# Mutating a minibinder against a bacterial RNA-binding protein

The target was a bacterial RNA-binding protein, or possibly one domain of it.

Target sequence: MENKVTFKINGEHIELLALLKALGIAQTGGHAKMIVDSEEVTRNGITEHRRRAKCIKGDLICVGDQKIQLK

Starting minibinder, 85 residues: SNLSFDEQVARVRRPLRLAPRRGLKRALRLANDYDDQLIDIEDGIAAGVPGADDPDVLARAAELEIEIDKLARLIDRAEADIAAQ

In silico complex, binder last:
């Protein structure tokens, strides 16, 4: 079974913190902040240091073993 | 301490222009500082903390959102400039 999920964006973008909370990867904004600050997140293969990065349709977000394809 | 959020953001523009890699570091640190404050407000509202949604608190959160967005644009521009070298 592939560890990849699809997440549908309702608008132009979703902030990275909001994405992590919506997927249940983070329980609070503070938890999501720690995940990003620990350099655990890549966006399209590049470490994303911005907690409120505006992630858009087509982005591939990776958090540890979890892959999230934004649509 | 004496500078508004907007004045502090304005002060990263020259470092970003003159020494983009060092200026980027400063801009990221400032964005994270503002974001720490915004996250605390948002978490307090979500947790139902008394007073967390007072008008003054919400106004400060709105200002932080605007300034974080300004910093994000400056950071994006600086990263593009560095990548173009």
């Amino acid at each position: 079974m592939e560890n990849k999920v699809t997440f549908k964006i309702n608008g132009e973008h979703i902030e990275l913190l909001a994405l992590l909370k919506a997927l249940g990867i983070a329980q609070t904004g503070g938890h999501a902040k720690m995940i990003v600050d620990s350099e655990e997140v890549t966006r399209n293969g590049i470490t994303e240091h911005r907690r409120r990065a505006k992630c858009i349709k087509g982005d591939l977000i990776c958090v540890g073993d979890q892959k999230i394809q934004l649509k | 301490s004496n500078l508004s959020f907007d004045e502090q953001v304005a002060r990263v523009r020259r470092p970003l222009r003159l020494a983009p890699r060092r200026g980027l570091k400063r801009a990221l640190r400032l964005a994270n500082d503002y974001d720490d404050q915004l996250i605390d407000i948002e978490d307090g509202i979500a947790a139902g903390v008394p007073g967390a949604d007072d008008p003054d608190v919400l106004a400060r959160a709105a200002e932080l959102e605007i300034e974080i967005d300004k910093l994000a644009r400056l950071i994006d521009r600086a990263e593009a400039d560095i990548a173009a070298q």

The target's site comprised Leu17, Gly29, Gly30, Lys33 and Asp37 in helices, and Thr28, His49, Arg50, Arg51, Arg52 and Lys54 in loops. The binder faced it with helices 2 and 3.

All structures and binding effects here were predicted by models, and experiments might disagree. Each trial mutated the baseline, the best binder so far, and was compared with it.

## Trial 1: aspartate 36 to glutamate

In helix 2, Asp36 formed salt bridges with the target's Lys33 and Arg51. Glutamate ranked worse. It kept the bridge to Arg51 but only rested against Lys33, and it approached the target's negative Asp37. The extra methylene probably misplaced the charge.

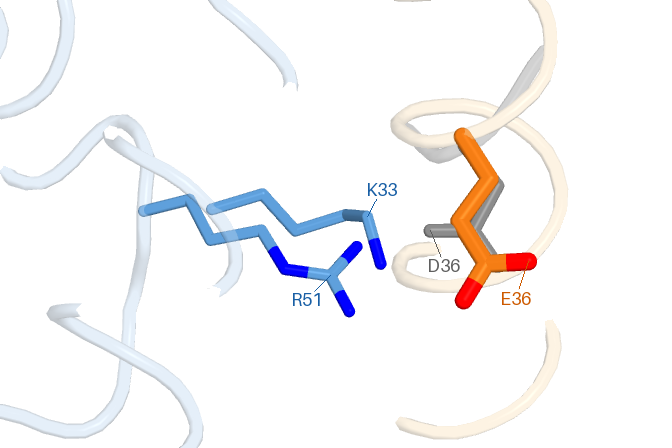
Aspartate 36 (gray) to glutamate (orange), with target Lys33 and Arg51 (blue). These views use one predicted model apiece and draw its polar contacts as dashes; the text follows the consensus of the predictions, so the two can differ.

## Trial 2: aspartate 33 to arginine

The binder's Asp33, also in helix 2, had no lasting contact with the target. Arginine outperformed it in silico and entered the baseline. It made no steady contact either, so the contacts did not explain the gain.

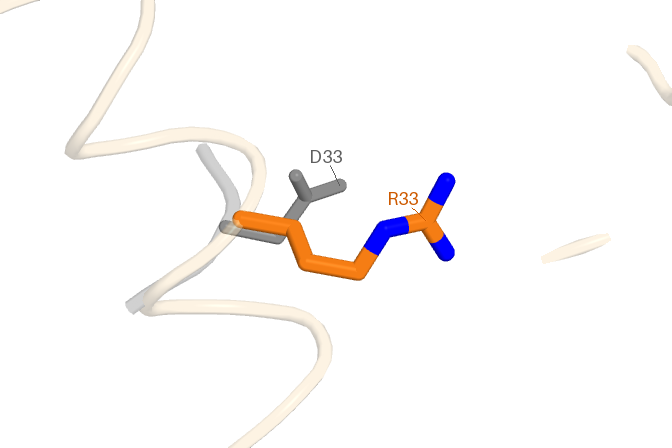
Aspartate 33 to arginine, with no target residue near enough to draw.

## Trial 3: isoleucine 75 to glutamate

Ile75 in helix 3 lay against the target's Arg50. The glutamate variant ranked better and was carried forward. Glu75 preserved the packing and added a salt bridge to Arg50, suggesting a benefit from pairing the arginine's charge.

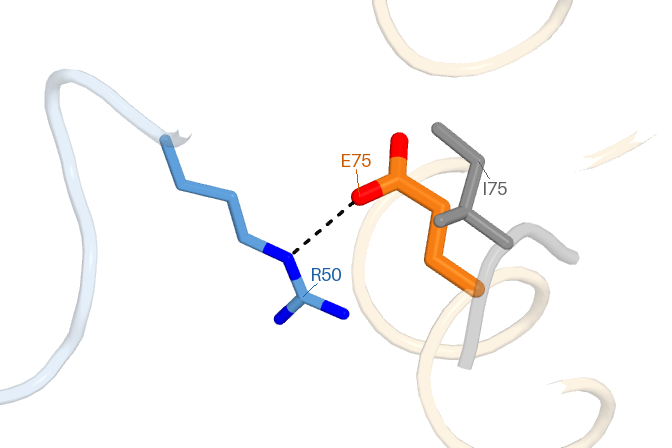
Isoleucine 75 to glutamate, beside target Arg50.

## Trial 4: aspartate 43 to asparagine

Asp43 in helix 2 hydrogen-bonded to the backbone of the target's Gly29 and Gly30 and packed against Gly29. Asparagine ranked far worse, and the binder could not be placed reliably. A charged carboxylate generally accepts hydrogen bonds from backbone NH groups more strongly than a neutral amide does, which may explain why similar shape was insufficient.

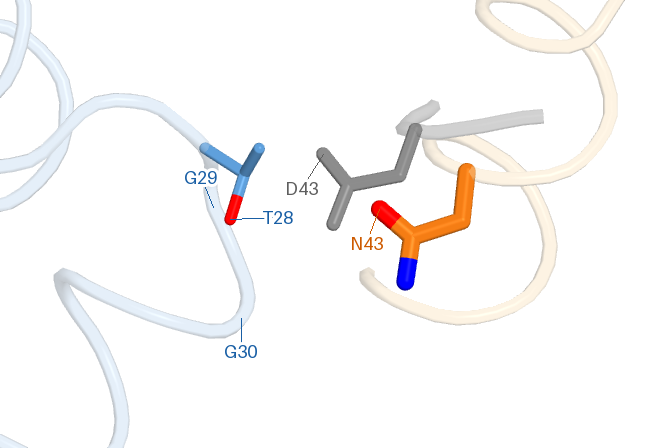
Aspartate 43 to asparagine, with target Thr28, Gly29 and Gly30.

## Trial 5: aspartate 35 to tyrosine

From helix 2, Asp35 formed salt bridges with the target's Arg51 and Arg52 and lay against the latter. Tyrosine underperformed badly in silico. No trustworthy arrangement of the complex emerged, plausibly because a bulky neutral ring could not replace a compact acid between arginines.

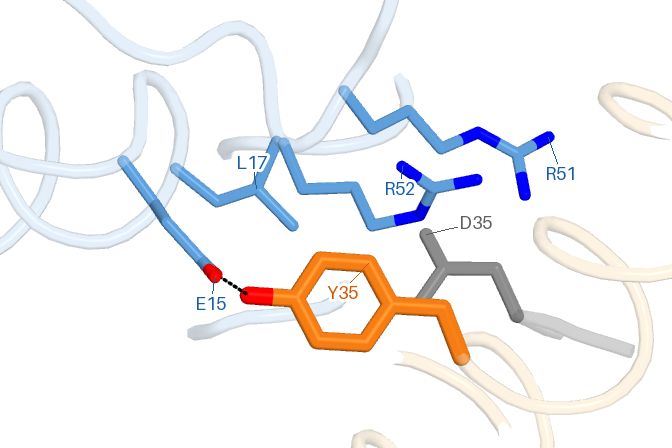
Aspartate 35 to tyrosine, with target Glu15, Leu17, Arg51 and Arg52.

## Trial 6: aspartate 69 to tryptophan

Asp69 in helix 3 made a salt bridge with the target's Lys54. With tryptophan, the design ranked worse. The ring found no steady partner, and the binder's Glu75 stopped packing against target Arg50. A useful charge pair had apparently been lost without compensation.

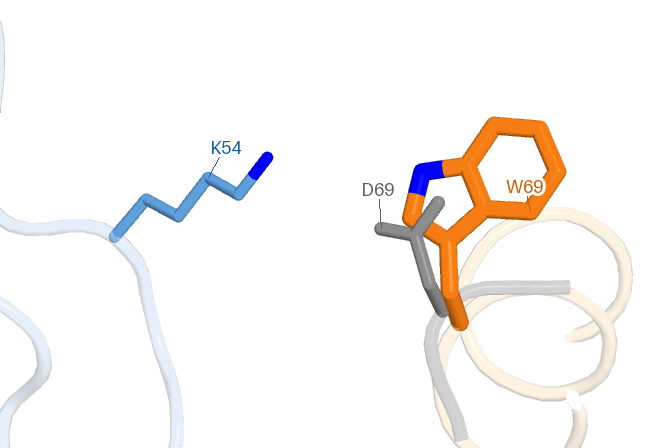
Aspartate 69 to tryptophan, near target Lys54.

## Trial 7: aspartate 35 to glutamate and glutamate 42 to leucine

Asp35 paired with the target's Arg51 and Arg52, while Glu42, farther along helix 2, also bridged to Arg52. The double mutant ranked far worse.

Glu35 kept its salt bridges, but Leu42 made no stable contact. The binder's Ile68 gained packing against target Arg52, while its Leu38, Asp43 and Glu75 lost packing against target Arg52, Gly29 and Arg50, respectively. The longer acid, the missing charge or both may have shifted the interface.

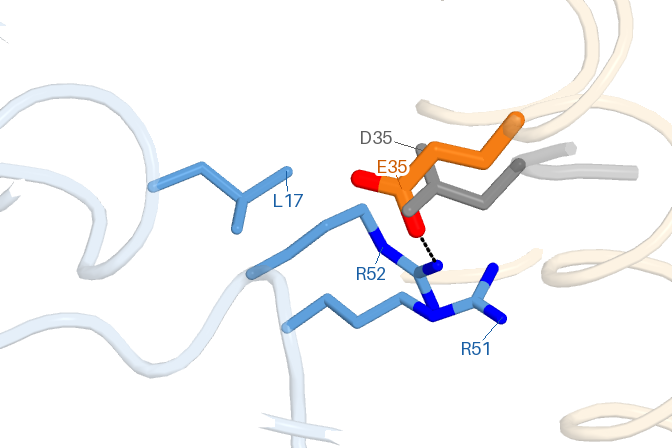
Aspartate 35 to glutamate, with target Leu17, Arg51 and Arg52.

## Trial 8: aspartate 36 to glutamine

The baseline's Asp36 still bridged the target's Lys33 and Arg51. Glutamine underperformed by a wide margin in silico, leaving the binder's placement uncertain. It has glutamate's length without its charge, so the heavier setback than in trial 1 suggested that charge mattered here.

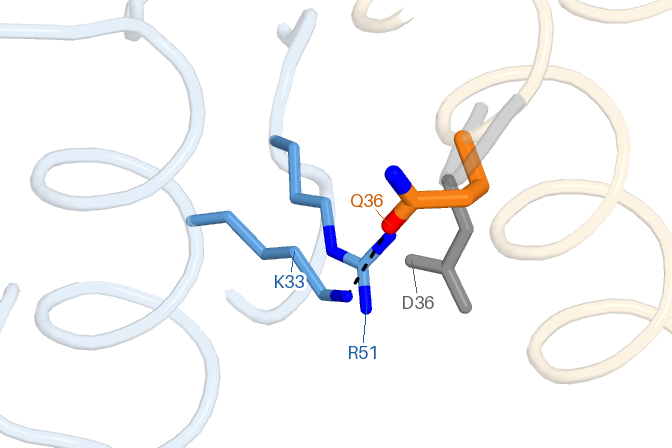
Aspartate 36 to glutamine, with target Lys33 and Arg51.

## Trial 9: aspartate 36 to tryptophan

Tryptophan next replaced the same partner of target Lys33 and Arg51. This design ranked far worse and yielded no dependable model of the complex. The large ring could form no salt bridges and may also have crowded this polar patch.

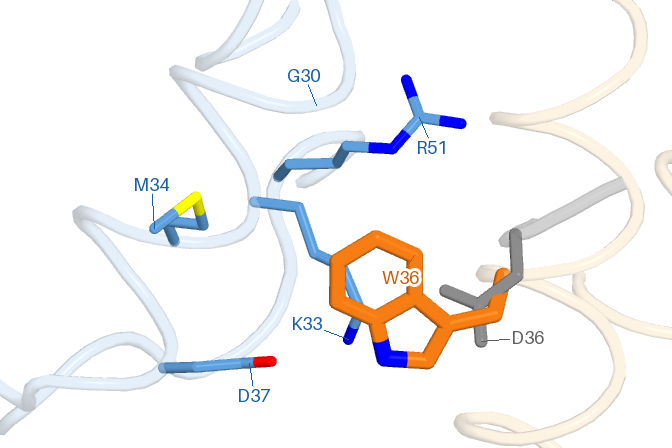
Aspartate 36 to tryptophan, with target Gly30, Lys33, Met34, Asp37 and Arg51.

## Trial 10: leucine 28 to tyrosine

Leu28 in helix 2 nestled against the target's His49 and Arg50. Tyrosine underperformed in silico. It held no steady contact, and the binder's Glu75 lost its packing against Arg50. The rigid ring probably fitted this loop less well than branched leucine.

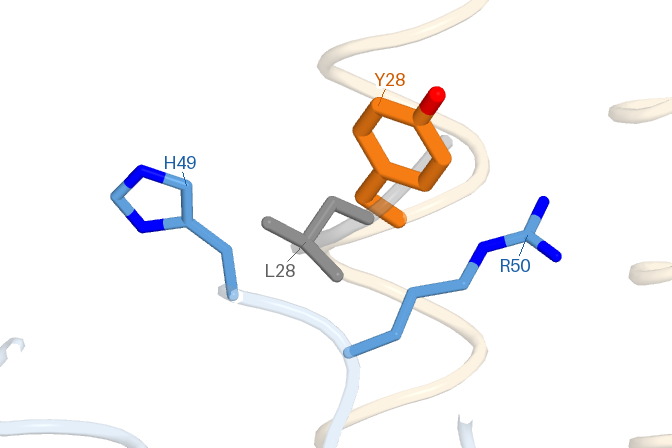
Leucine 28 to tyrosine, beside target His49 and Arg50.

## Trial 11: arginine 11 to glutamine and alanine 72 to leucine

Arg11 in helix 1 had no persistent target contact, and Ala72 in helix 3 only grazed the target's Arg50. Together the mutations ranked better, and both joined the baseline.

Leu72 packed against target Arg50 and Arg52, and the binder's Ile68 also reached Arg52, although its Glu75 and Glu79 lost salt bridges to Arg50. Gln11 remained without a partner. Arginine's hydrocarbon stem and flat head offer surfaces for packing, making leucine the likelier contributor, but neither mutation was tested alone.

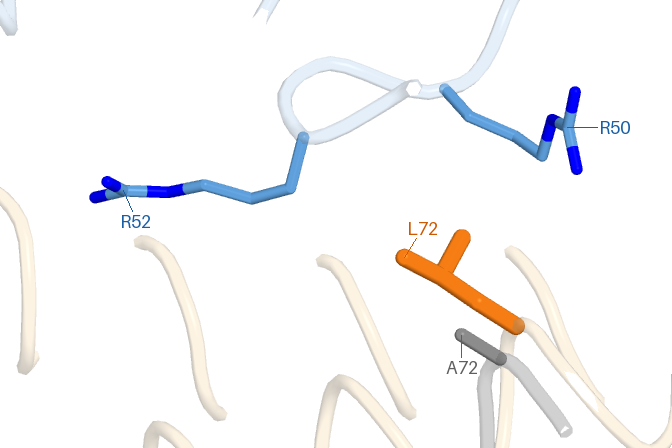
Alanine 72 to leucine, with target Arg50 and Arg52.

## Trial 12: glutamate 65 to glutamine

Glu65 in helix 3 lacked a steady target partner. Glutamine ranked about level with the baseline and was not kept. It hydrogen-bonded to the target's Glu15, but the binder's Asp69 now lay near that same acid, and repulsion may have offset the gain.

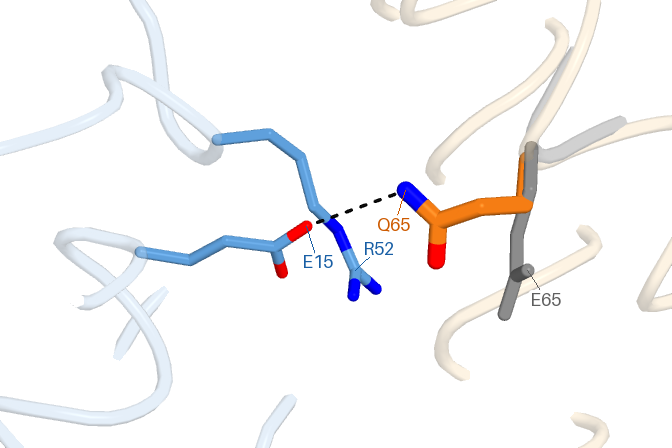
Glutamate 65 to glutamine, with target Glu15 and Arg52.

## Trial 13: aspartate 40 to valine

Asp40 in helix 2 did not consistently touch the target. Valine left the ranking essentially unchanged, and the baseline stood. It formed no lasting contact either, suggesting that this position contributed little to the interface.

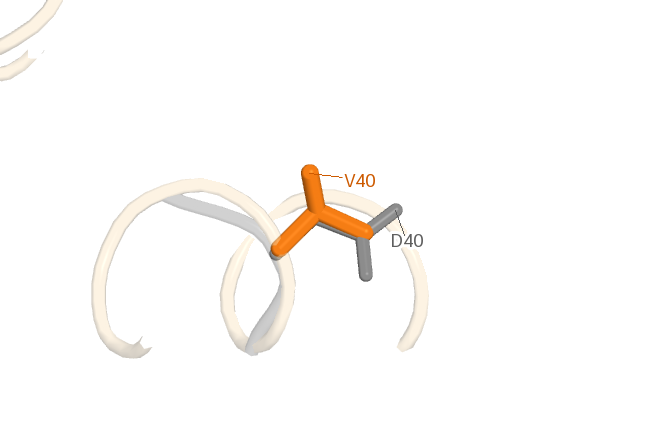
Aspartate 40 to valine, with no target residue close enough to show.

## Trial 14: glutamate 42 to aspartate

Glu42 formed a salt bridge with the target's Arg52. Shortening it made the design rank worse. Asp42 only brushed the arginine, so the charge apparently needed glutamate's reach.

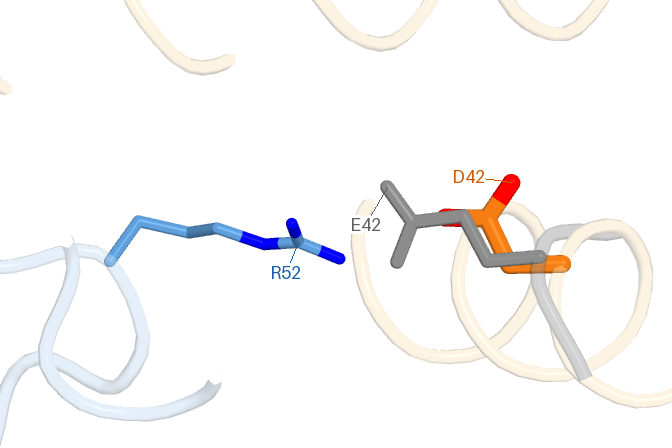
Glutamate 42 to aspartate, near target Arg52.

## Trial 15: aspartate 36 to serine

This mutation put a small hydroxyl side chain where Asp36 had paired with target Lys33 and Arg51. It ranked far worse. Ser36 hydrogen-bonded to Arg51, and the binder's Asp35 gained packing there, but position 36 lost its salt bridges. Since serine added no bulk, missing charge was the likeliest factor common to the neutral replacements.

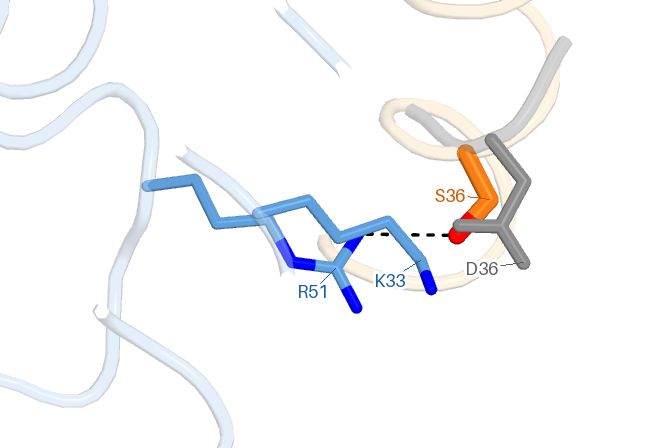
Aspartate 36 to serine, with target Lys33 and Arg51.

## Trial 16: arginine 17 to lysine and glutamate 65 to glutamine

Neither the binder's Arg17 in helix 1 nor its Glu65 engaged the target steadily. The pair performed much like the baseline in silico and was not adopted. Gln65 again hydrogen-bonded to target Glu15, while Lys17 found no partner. As in trial 12, the added bond seemed to bring little net benefit.

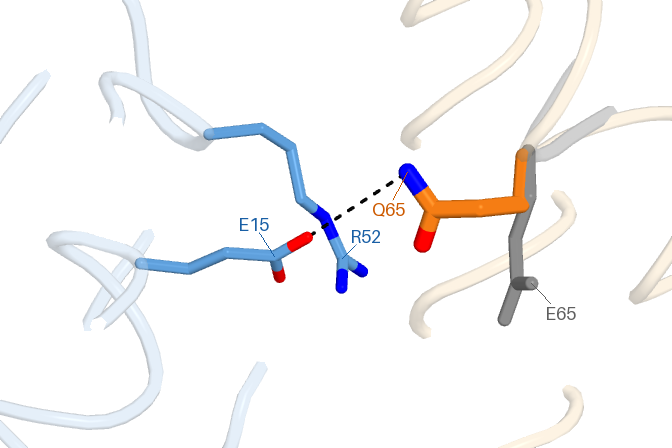
Glutamate 65 to glutamine, near target Glu15 and Arg52.

## Trial 17: isoleucine 39 to phenylalanine

Ile39 in helix 2 sat against the target's Leu17, Gly29 and Lys33. Phenylalanine underperformed severely in silico. It touched the same residues, but the binder's Asp43 lost its hydrogen bonds to the backbone of target Gly29 and Gly30. The larger ring probably held that neighboring acid away from its partners.

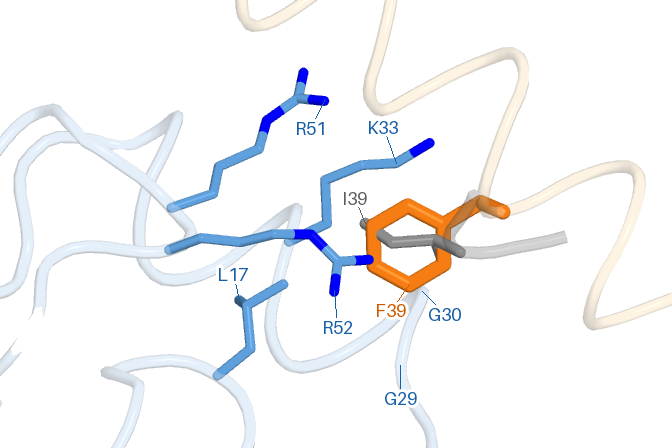
Isoleucine 39 to phenylalanine, with target residues including Leu17, Gly29, Gly30 and Lys33.

## Trial 18: aspartate 35 to asparagine

Asp35, bridging target Arg51 and Arg52, was exchanged for its amide counterpart. The result ranked far worse. Asn35 made only a hydrogen bond to Arg51, and the binder's Leu38 lost its packing against Arg52. With size nearly unchanged, lost charge was the probable cause, consistent with the tyrosine result.

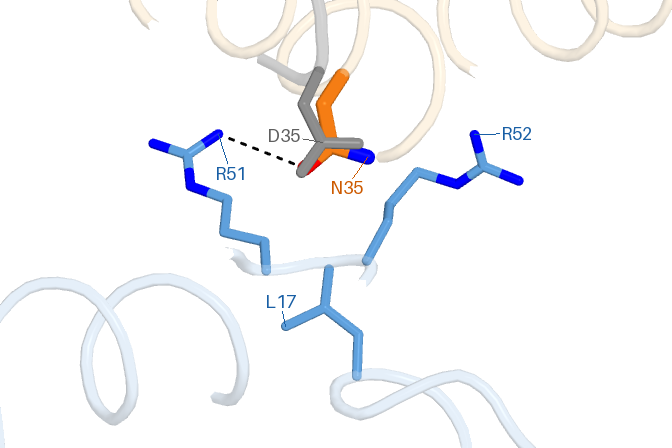
Aspartate 35 to asparagine, with target Leu17, Arg51 and Arg52.

## Trial 19: leucine 28 to methionine

Leu28 rested on the target's His49 and Arg50. Methionine ranked worse, making only glancing contact with His49. Taken with the tyrosine variant, this suggested that leucine's shape mattered beyond its hydrophobicity.

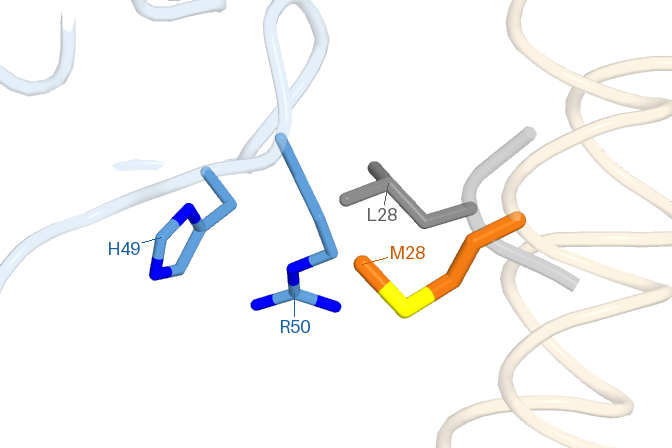
Leucine 28 to methionine, beside target His49 and Arg50.

## The final design

The best design came from trial 11 and ranked far better than the start, with a confidently predicted interface. It carried arginine 11 to glutamine, aspartate 33 to arginine, alanine 72 to leucine and isoleucine 75 to glutamate.

Final sequence: SNLSFDEQVAQVRRPLRLAPRRGLKRALRLANRYDDQLIDIEDGIAAGVPGADDPDVLARAAELEIEIDKLLRLEDRAEADIAAQ

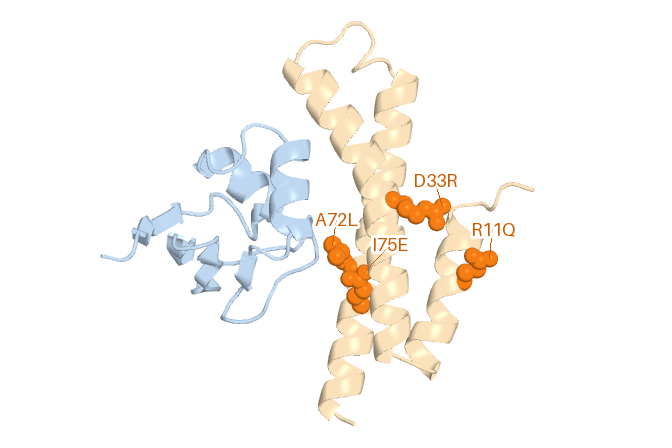
The final complex, with the target pale blue, the binder pale orange and the side chains changed from the start as orange spheres.

## What the predictions favored

Against this basic site, the predictions favored acids of suitable length. On binder helix 2, Asp35 paired with target Arg51 and Arg52, Asp36 with target Lys33 and Arg51, and the longer Glu42 with target Arg52, while Asp43 engaged the target's backbone at Gly29 and Gly30. On helix 3, Asp69 and Asp76 paired with target Lys54 and Arg50, respectively. Glutamate was also favored at binder position 75, although its salt bridge did not persist.

Among these acids, the preferred packing came from branched aliphatic side chains: the binder's Leu28, Leu38, Ile68 and Leu72 along the target's arginine-rich loop, and its Ile39 against target Leu17, Gly29 and Lys33.

The predictions argued against removing the binder's charge at 35, 36, 43 or 69, lengthening the acid at 36, shortening it at 42, or placing tyrosine or methionine at 28 or phenylalanine at 39.